# Case Study: A Helical Minibinder for a Charged Helix Edge on a Thioredoxin Family Protein

The target is a thioredoxin family protein from Ferrimonas; proteins of this family typically carry out thiol-disulfide chemistry. The binder is a minibinder of 83 residues. Every structure and every binding outcome described here is computed, and nothing has been measured.

Target sequence: MKAWRYLLAAGLLWLPVLGAAEEAEAPQLLGYEHKNLRSGEVTDLTALKGKPVAMMFFEPDCSWCIKQARLFAGLQEQCQQQFSTVLLGVHGKQIALKRTLFDLGVKLPAYQASKALLHDMGGIPATPIMLITDEQGRYRRYFRGMTEQEQLTPLLCG

Starting binder sequence: DELESFFSIMEKKGLELSEEDAEIINKLRKSGEKEKVYTYISNVIKEKAKEIGASDAEELAEEYADFYMELLEEEEEEEEEEQ

Predicted structure:
Amino acid sequence: MKAWRYLLAAGLLWLPVLGAAEEAEAPQLLGYEHKNLRSGEVTDLTALKGKPVAMMFFEPDCSWCIKQARLFAGLQEQCQQQFSTVLLGVHGKQIALKRTLFDLGVKLPAYQASKALLHDMGGIPATPIMLITDEQGRYRRYFRGMTEQEQLTPLLCG
Amino acid sequence: DELESFFSIMEKKGLELSEEDAEIINKLRKSGEKEKVYTYISNVIKEKAKEIGASDAEELAEEYADFYMELLEEEEEEEEEEQ
Repeated sequence: MKAWRYLLAAGLLWLPVLGAAEEAEAPQLLGYEHKNLRSGEVTDLTALKGKPVAMMFFEPDCSWCIKQARLFAGLQEQCQQQFSTVLLGVHGKQIALKRTLFDLGVKLPAYQASKALLHDMGGIPATPIMLITDEQGRYRRYFRGMTEQEQLTPLLCG
Repeated sequence: DELESFFSIMEKKGLELSEEDAEIINKLRKSGEKEKVYTYISNVIKEKAKEIGASDAEELAEEYADFYMELLEEEEEEEEEEQ
């Protein structure tokens, strides 16, 4: 009756399958619905597919977020709009997020981050945080804190 | 104070309001004359934007005045909740 346990030792054929399952495709980041802080409409970001997307999380009165967003806007211009930037607000009421956008001045698309996205990420511990997608909207890279143009250019201006 | 932050941000953008304009805006605000508040601050911002050479002065004035009215509305809601 113990001979059947050695059939599980042939389970070495299963280890490659389990490893492959852990390397499954990166999560889709553009499918979450967010409230647009400029228009008030609720939309997802799937219209941005076709080029890389820099998803930057910000919070009320975050001066480093303002600097980072201005860097993205300038980089977009330098790279002939070959990537998109969207701002995702966290850790505050919509009016406080809108005040930060008013201070920023640059008209990047800006949303209140959906609870579903924040839950799936396990929250946002600090800002700015950037998620970089591929052209299909799948997760590619993450940066925490102010990130310089030299690190971003290879990913966004390819 | 959200309203004070608004004026500080305006100053950083080169659109500093005079003390006289700020006093008039506050007076109209306290009297409850919201249409006059919007019109007054919109016109002041437009003139200030023209003085600094902004090519989009009209659009900028509308955007900023709309945001000021939104802040004013939020502040009034907070005061009513304290009652």

The site poses a mixed chemical problem. Its helical part presents the target's R70, I95, A96, K98, R99, F102, D103 and L104, and nearby loops add D61, K93, G105 and K107. Greasy side chains (I95, F102, L104) therefore sit among many positive charges and a few negative ones. A binder has to cover the greasy patches while placing charges that suit their neighbors. The starting design is not placed at this site with any confidence, so its own contacts cannot be read. It serves as the first baseline.

## 1. Trial 1: S5K/L71I

S5 lies in the binder's helix 1 and L71 in its helix 4. Neither has a dependable contact in the starting model. The substitutions put a long, positively charged lysine at position 5 and exchange one greasy side chain for another at 71.

Predicted binding is far stronger, and S5K/L71I becomes the baseline. The model now has a confident interface, in which K5 lies against the target's R99 and I71 against its I95. The greasy pairing of I71 with I95 is easy to rationalize. K5 is not, because it shares its positive charge with R99. The contacts do not fully explain the size of the gain, and the two substitutions are not separated.

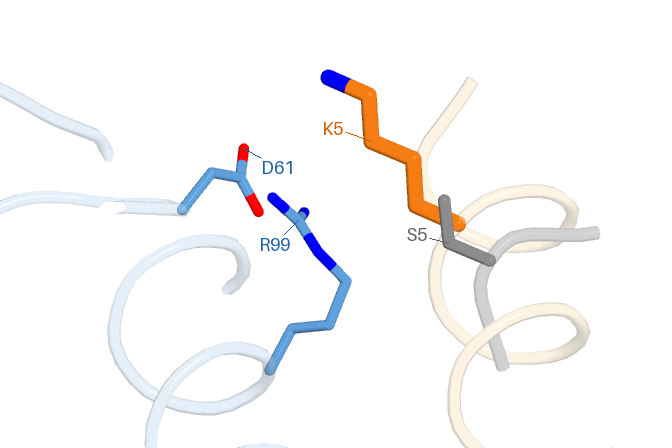
S5K in close-up, with the old side chain gray, the new one orange and the target's D61 and R99 blue. These views use one predicted model apiece and draw its polar contacts as dashes; the text goes by what most predictions agree on, which may be fewer bonds.

## 2. Trial 2: E2D/K5A/I9V/Y64T

Three of these positions are in helix 1. In the baseline, E2 contacts the target's I95 and A96 and forms a salt bridge with R99; K5 lies along R99; I9 touches R99, F102 and D103. The fourth, Y64 in helix 4, covers F102.

The combination is predicted to impair binding severely, so the baseline stands. The variant's pose is too uncertain to show what replaces the old contacts. A likely factor is lost side-chain bulk, since all four replacements are smaller, but the trial cannot say which one matters most.

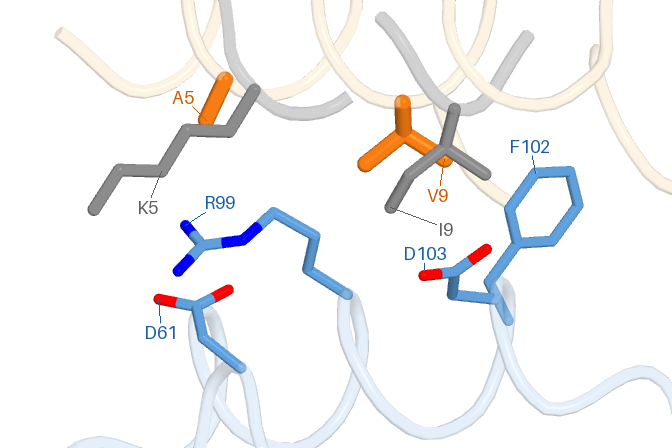
I9V and K5A in close-up, with the target's D61, R99, F102 and D103.

## 3. Trial 3: E2R/Y64W/F67E/E70D

E2 again bridges to R99 and touches I95 and A96, while Y64 covers F102. F67, in helix 4, reaches I95, K98, R99 and F102 on the target. One turn further along, E70 touches I95 and pairs with K98.

The set is computed to be highly unfavorable, and the baseline is unchanged. No reliable new contacts can be read. Two changes look costly on simple grounds: E2R places a positive charge where a negative one faced R99, and F67E puts a charge where an aromatic ring met greasy neighbors. That remains an inference, as all four changes arrive together.

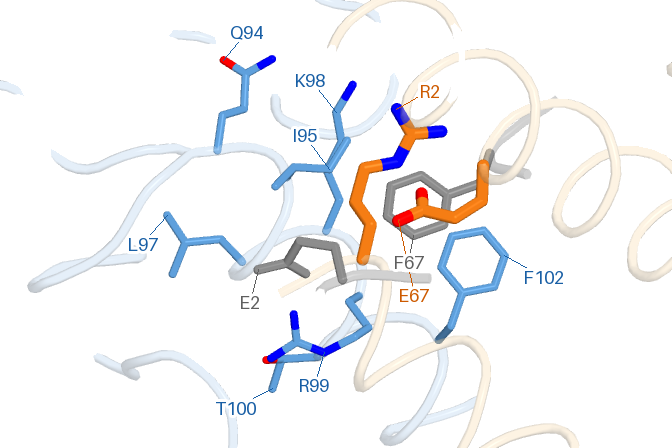
F67E and E2R laid onto the baseline pose, with the target's Q94, I95, L97, K98, R99, T100 and F102.

## 4. Trial 4: E63D/I71W

Both positions are in helix 4. E63 touches the target's F102 and forms a salt bridge with K107; I71 rests on I95. Aspartate keeps the negative charge at 63 on a shorter side chain, and tryptophan brings a large aromatic group to 71.

Predicted affinity falls sharply, and the baseline is kept. With no trustworthy pose for the variant, the new contacts are unknown. Aspartate may be too short to keep the pairing with K107, or tryptophan too large for the space beside I95; the trial does not distinguish these.

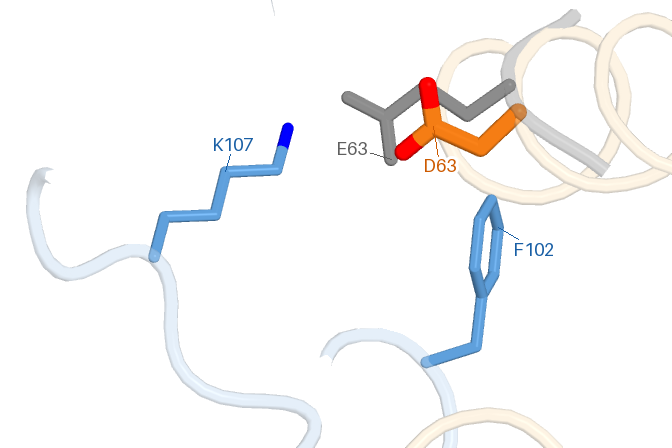
E63D laid onto the baseline pose, with the target's F102 and K107.

## 5. Trial 5: E2A/F6I/K13W/F67V

E2 supplies the salt bridge with R99 and contacts I95 and A96. F6 covers F102, and F67 spans I95, K98, R99 and F102. K13, in helix 1, touches D103 and hydrogen-bonds to its backbone, although it also sits near the like-charged R70.

This variant is predicted to bind far more weakly, leaving the baseline in place. Its interface cannot be modelled with confidence. The changes remove two charges and two aromatic rings, so a combined loss of pairing and greasy coverage is plausible, with no single substitution identified as the cause.

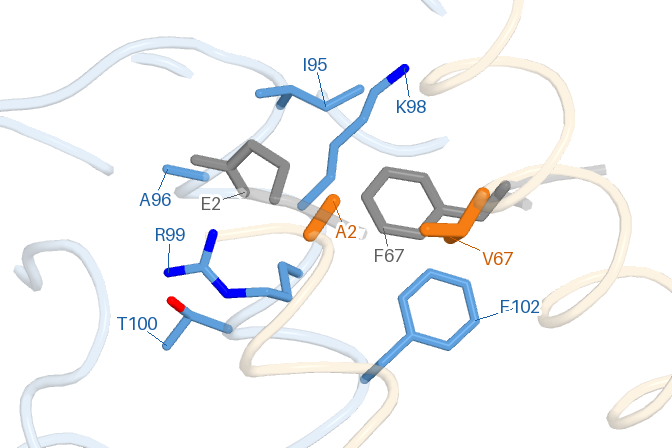
F67V and E2A laid onto the baseline pose, with the target's I95, A96, K98, R99, T100 and F102.

## 6. Trial 6: E2Q/F6Y/K13R/I71T

The baseline contacts at stake are E2 with R99, I95 and A96; F6 with F102; K13 with D103; and I71 with I95. Glutamine is close to glutamate in size but neutral, tyrosine adds a hydroxyl to the ring, arginine preserves the positive charge, and threonine is smaller and more polar than isoleucine.

The group is computed to be strongly unfavorable and is not carried forward. Again the variant has no dependable pose. Loss of the charge at 2 and of greasy surface at 71 may both contribute, but the effects cannot be divided among the four.

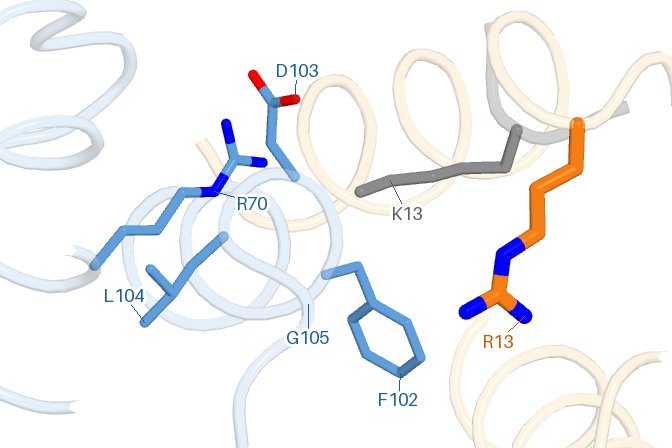
K13R laid onto the baseline pose, with the target's R70, F102, D103, L104 and G105.

## 7. Trial 7: I9V/E11K/K12R/K13R

All four substitutions fall in helix 1. I9 touches the target's R99, F102 and D103. E11 has no steady contact with the target. K12 forms a salt bridge with D103, and K13 touches the same residue, hydrogen-bonds to its backbone and lies near R70.

The set is predicted to improve binding, and all four changes enter the baseline. V9 keeps all three of I9's contacts, and R12 keeps the salt bridge. R13 still touches D103 but no longer shows the hydrogen bond, while K11 remains out of contact. The contacts are largely preserved rather than expanded, so they do not account for the gain.

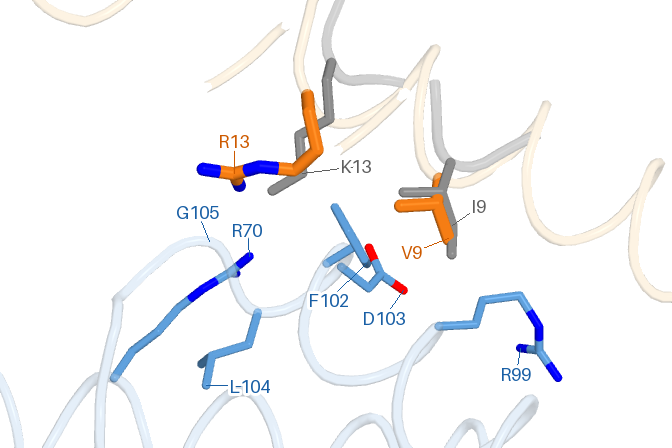
K13R and I9V in close-up, with the target's R70, R99, F102, D103, L104 and G105.

## 8. Trial 8: F6T/F67Y/E70K/E74K

F6 now covers both R99 and F102 on the target. F67 spans I95, K98, R99 and F102; E70 touches I95 and pairs with K98; E74, further along helix 4, touches I95.

Predicted binding is much weaker, and the baseline does not change. No confident interface remains to inspect. E70K sets a positive charge opposite K98, and F6T gives up an aromatic ring near F102. Either could be damaging, though neither is tested alone.

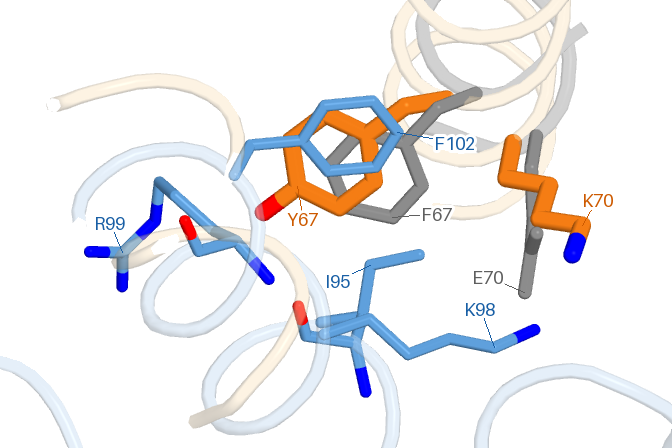
F67Y and E70K laid onto the baseline pose, with the target's I95, K98, R99 and F102.

## 9. Trial 9: V9I/R29K

V9 touches the target's R99, F102 and D103. R29, in helix 2, has no steady target contact. The first substitution adds one carbon to the side chain; the second exchanges one positive residue for another.

The pair is predicted to impair binding, by a plain but not drastic margin, so V9 and R29 stay. I9 keeps R99 and D103 but loses F102. Elsewhere, F6 loses R99 and E59 loses its salt bridge with K107, while E2 gains A96 and R13 gains a salt bridge and a backbone hydrogen bond with D103. Because position 29 is away from the interface, the extra bulk at 9 is the likelier cause, though not a proven one.

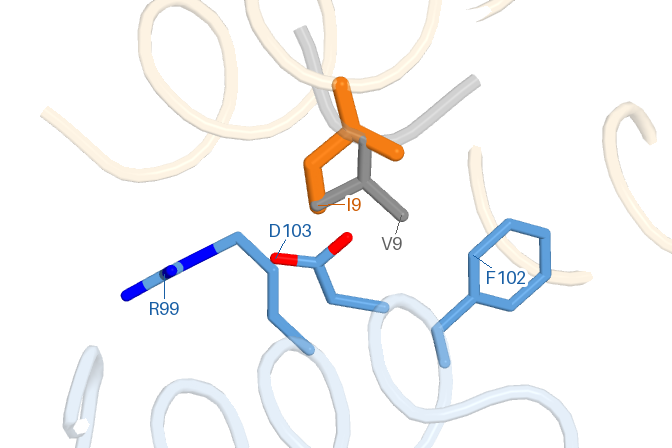
V9I in close-up, with the target's R99, F102 and D103.

## 10. Trial 10: L3I/M69I/L72I/E74Y

L3 in helix 1 and M69 and L72 in helix 4 have no steady contact with the target. E74 touches I95.

The variant is predicted to bind more tightly, and its four substitutions join the baseline. Y74 still covers I95 and adds a hydrogen bond to K93; the three new isoleucines remain out of contact. Tyrosine combines a greasy ring with a polar hydroxyl, which plausibly suits this mixed spot. The isoleucines could also contribute, so Y74 cannot claim the whole gain.

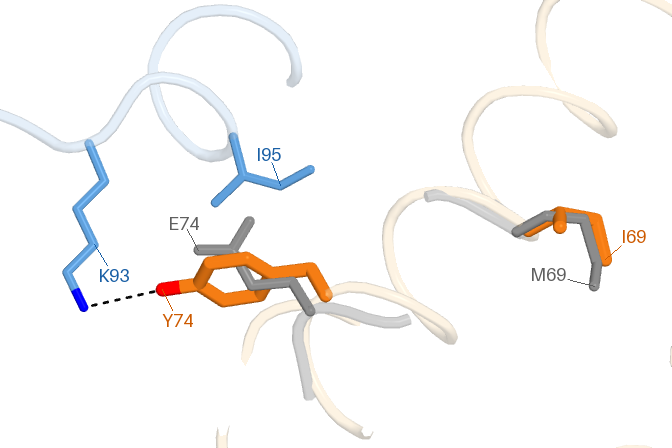
E74Y and M69I in close-up, with the target's K93 and I95.

## 11. Trial 11: V9L/R12H/E63I/I71V

V9 touches R99, F102 and D103; R12 forms a salt bridge with D103; E63 pairs with K107; and I71 covers I95.

The outcome is a large predicted loss, and the baseline holds. The new contacts cannot be read. E63I certainly removes the charge that paired with K107, and histidine is a weaker base than arginine at 12. Lost charge pairing is therefore a reasonable partial explanation.

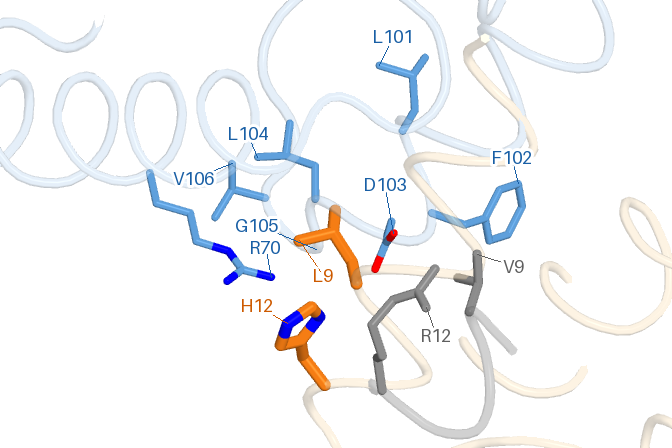
V9L and R12H laid onto the baseline pose, with the target's R70, L101, F102, D103, L104, G105 and V106.

## 12. Trial 12: V9I/R12A/R13Y/Y74E

V9 has its usual three contacts, and R12 its salt bridge with D103. R13 touches D103 near the like-charged R70. Y74 hydrogen-bonds to K93 and covers I95.

Predicted affinity drops steeply, so none of the four is adopted. The pose is no longer confident. R12A and R13Y together remove two positive charges near D103, which may weaken the attraction there, but the other two changes confound that reading.

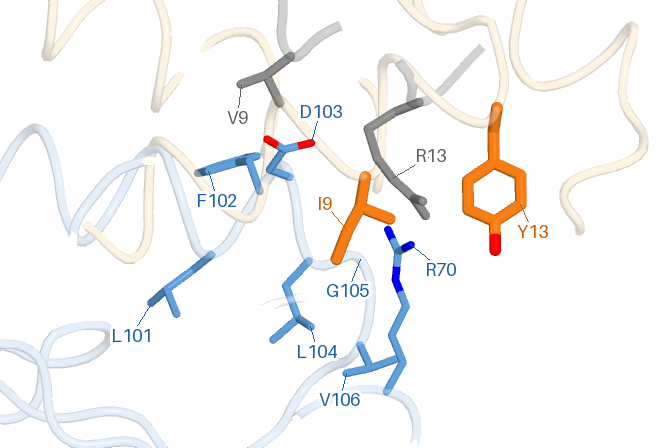
R13Y and V9I laid onto the baseline pose, with the target's R70, L101, F102, D103, L104, G105 and V106.

## 13. Trial 13: T39I/E62Q/Y68F/I71L

T39 in helix 3 and E62 and Y68 in helix 4 have no steady target contact. I71 covers I95.

Predicted binding is essentially unchanged, and the baseline is retained. L71 still covers I95, and the other three positions remain out of contact. Leucine and isoleucine are similar in size and greasiness, which fits the near-neutral result.

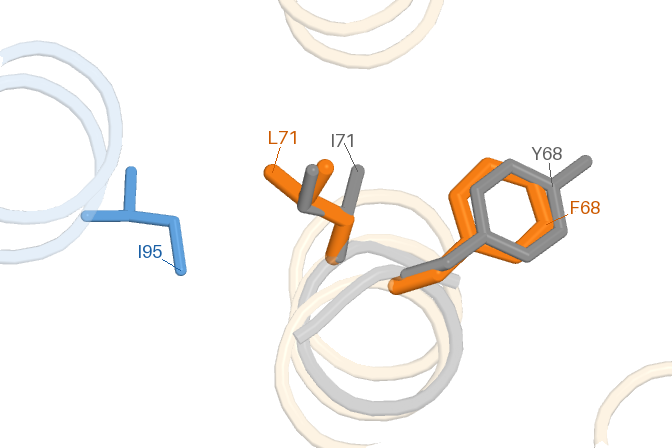
I71L and Y68F in close-up, with the target's I95.

## 14. Trial 14: E2K/F6W/E63L/E78K

E2 touches I95 and pairs with R99, F6 covers R99 and F102, E63 pairs with K107, and E78, near the end of helix 4, pairs with K93.

The combination is computed to be very unfavorable and is set aside. No new interface can be trusted. Three negative charges that faced positive target residues are gone, two of them reversed, so repulsion is a likely contributor; the share due to F6W is unknown.

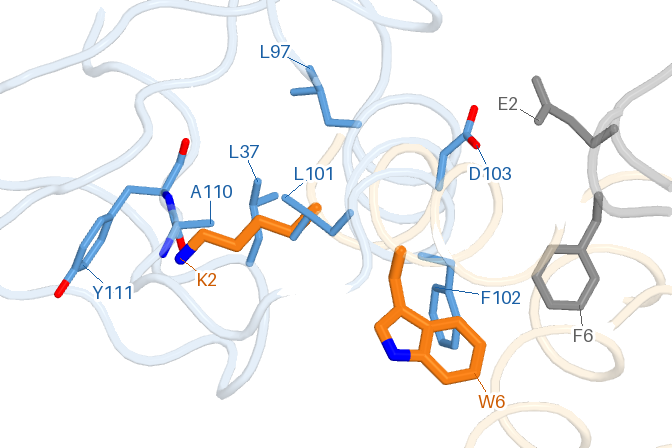
E2K and F6W laid onto the baseline pose, with the target's L37, L97, L101, F102, D103, A110 and Y111.

## 15. Trial 15: F6D/Y64F

F6 covers R99 and F102, and Y64 also covers F102. One substitution introduces a negative charge; the other removes only a hydroxyl.

The pair is predicted to bind far more weakly, and the baseline remains. The variant's contacts are not resolved. F6D is the more drastic change, trading a greasy ring for a charge beside F102, and so is the likelier cause, but Y64F is not cleared.

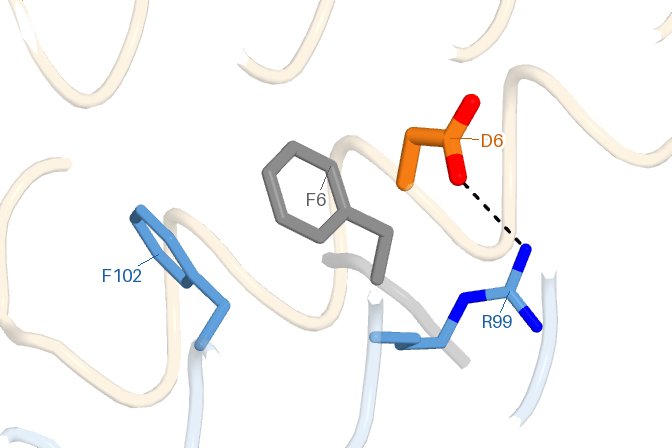
F6D in close-up, with the target's R99 and F102.

## 16. Trial 16: F6M/E63F/F67Y/E70W

F6 covers R99 and F102; E63 pairs with K107; F67 spans I95, K98, R99 and F102; and E70 touches I95 and pairs with K98.

Predicted binding is again much weaker, and the baseline is not replaced. There is no confident pose to compare. E63F and E70W both discard negative charges that faced lysines, which may explain part of the loss.

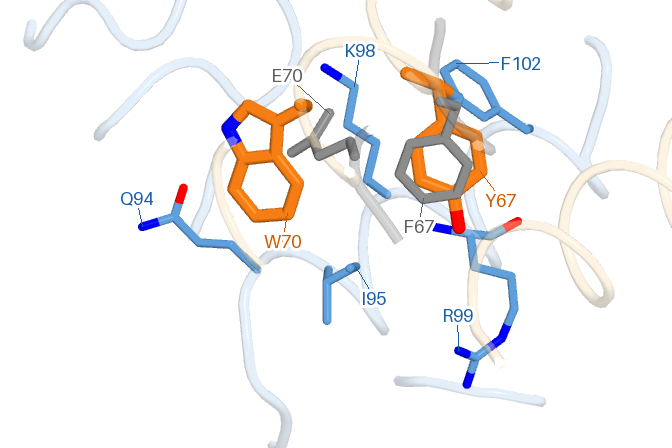
F67Y and E70W in close-up, with the target's Q94, I95, K98, R99 and F102.

## The overall best design

The best design is the baseline set in Trial 10, which combines the substitutions of Trials 1, 7 and 10. It is predicted to bind far more strongly than the starting design, through a confidently modelled interface.

Final binder sequence: DEIEKFFSVMKRRGLELSEEDAEIINKLRKSGEKEKVYTYISNVIKEKAKEIGASDAEELAEEYADFYIEIIEYEEEEEEEEQ

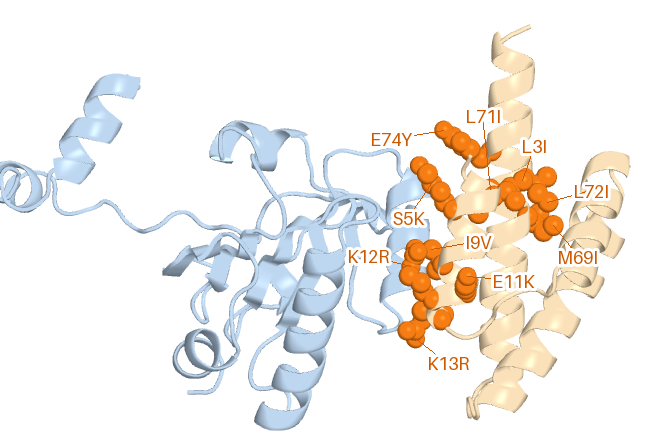
The whole final complex, with the target pale blue, the binder pale orange and the side chains that differ from the start shown as orange spheres.

## What this target wants from a binder

The predictions favor two binder helices, 1 and 4, that combine a greasy center with well-placed charges. F6, Y64 and F67 cover the target's F102, with F67 also reaching I95. Every replacement tried at these three positions, even a change between phenylalanine and tyrosine, belongs to a set with a large predicted loss. Keeping the aromatics is the cautious choice, although none was tested alone.

Negative side chains suit the positive rim: E2 for R99, E59 and E63 for K107, E70 for K98, and E78 for K93. Neutral or positive replacements at 2, 63 and 70, and lysine at 78, appear only in sets that fare far worse. So does the shorter aspartate at 2, 63 and 70, which hints that length matters as well as charge. Near D103 the preference reverses, and positive residues at 12 and 13 are favored.

Position 9 favors valine, with isoleucine the better-supported warning. Position 71 accepts isoleucine or leucine against I95; tryptophan, threonine and valine there remain doubtful. At 74, tyrosine is favored over glutamate, while lysine appears only in a failing set. K5 belongs to the best design, but its closeness to R99 leaves its benefit unexplained.

The main things to avoid are positive charges facing K98, R99 or K93, and charged or small polar groups in place of the aromatics over F102. Because most substitutions came in groups, these are preferences to test one at a time.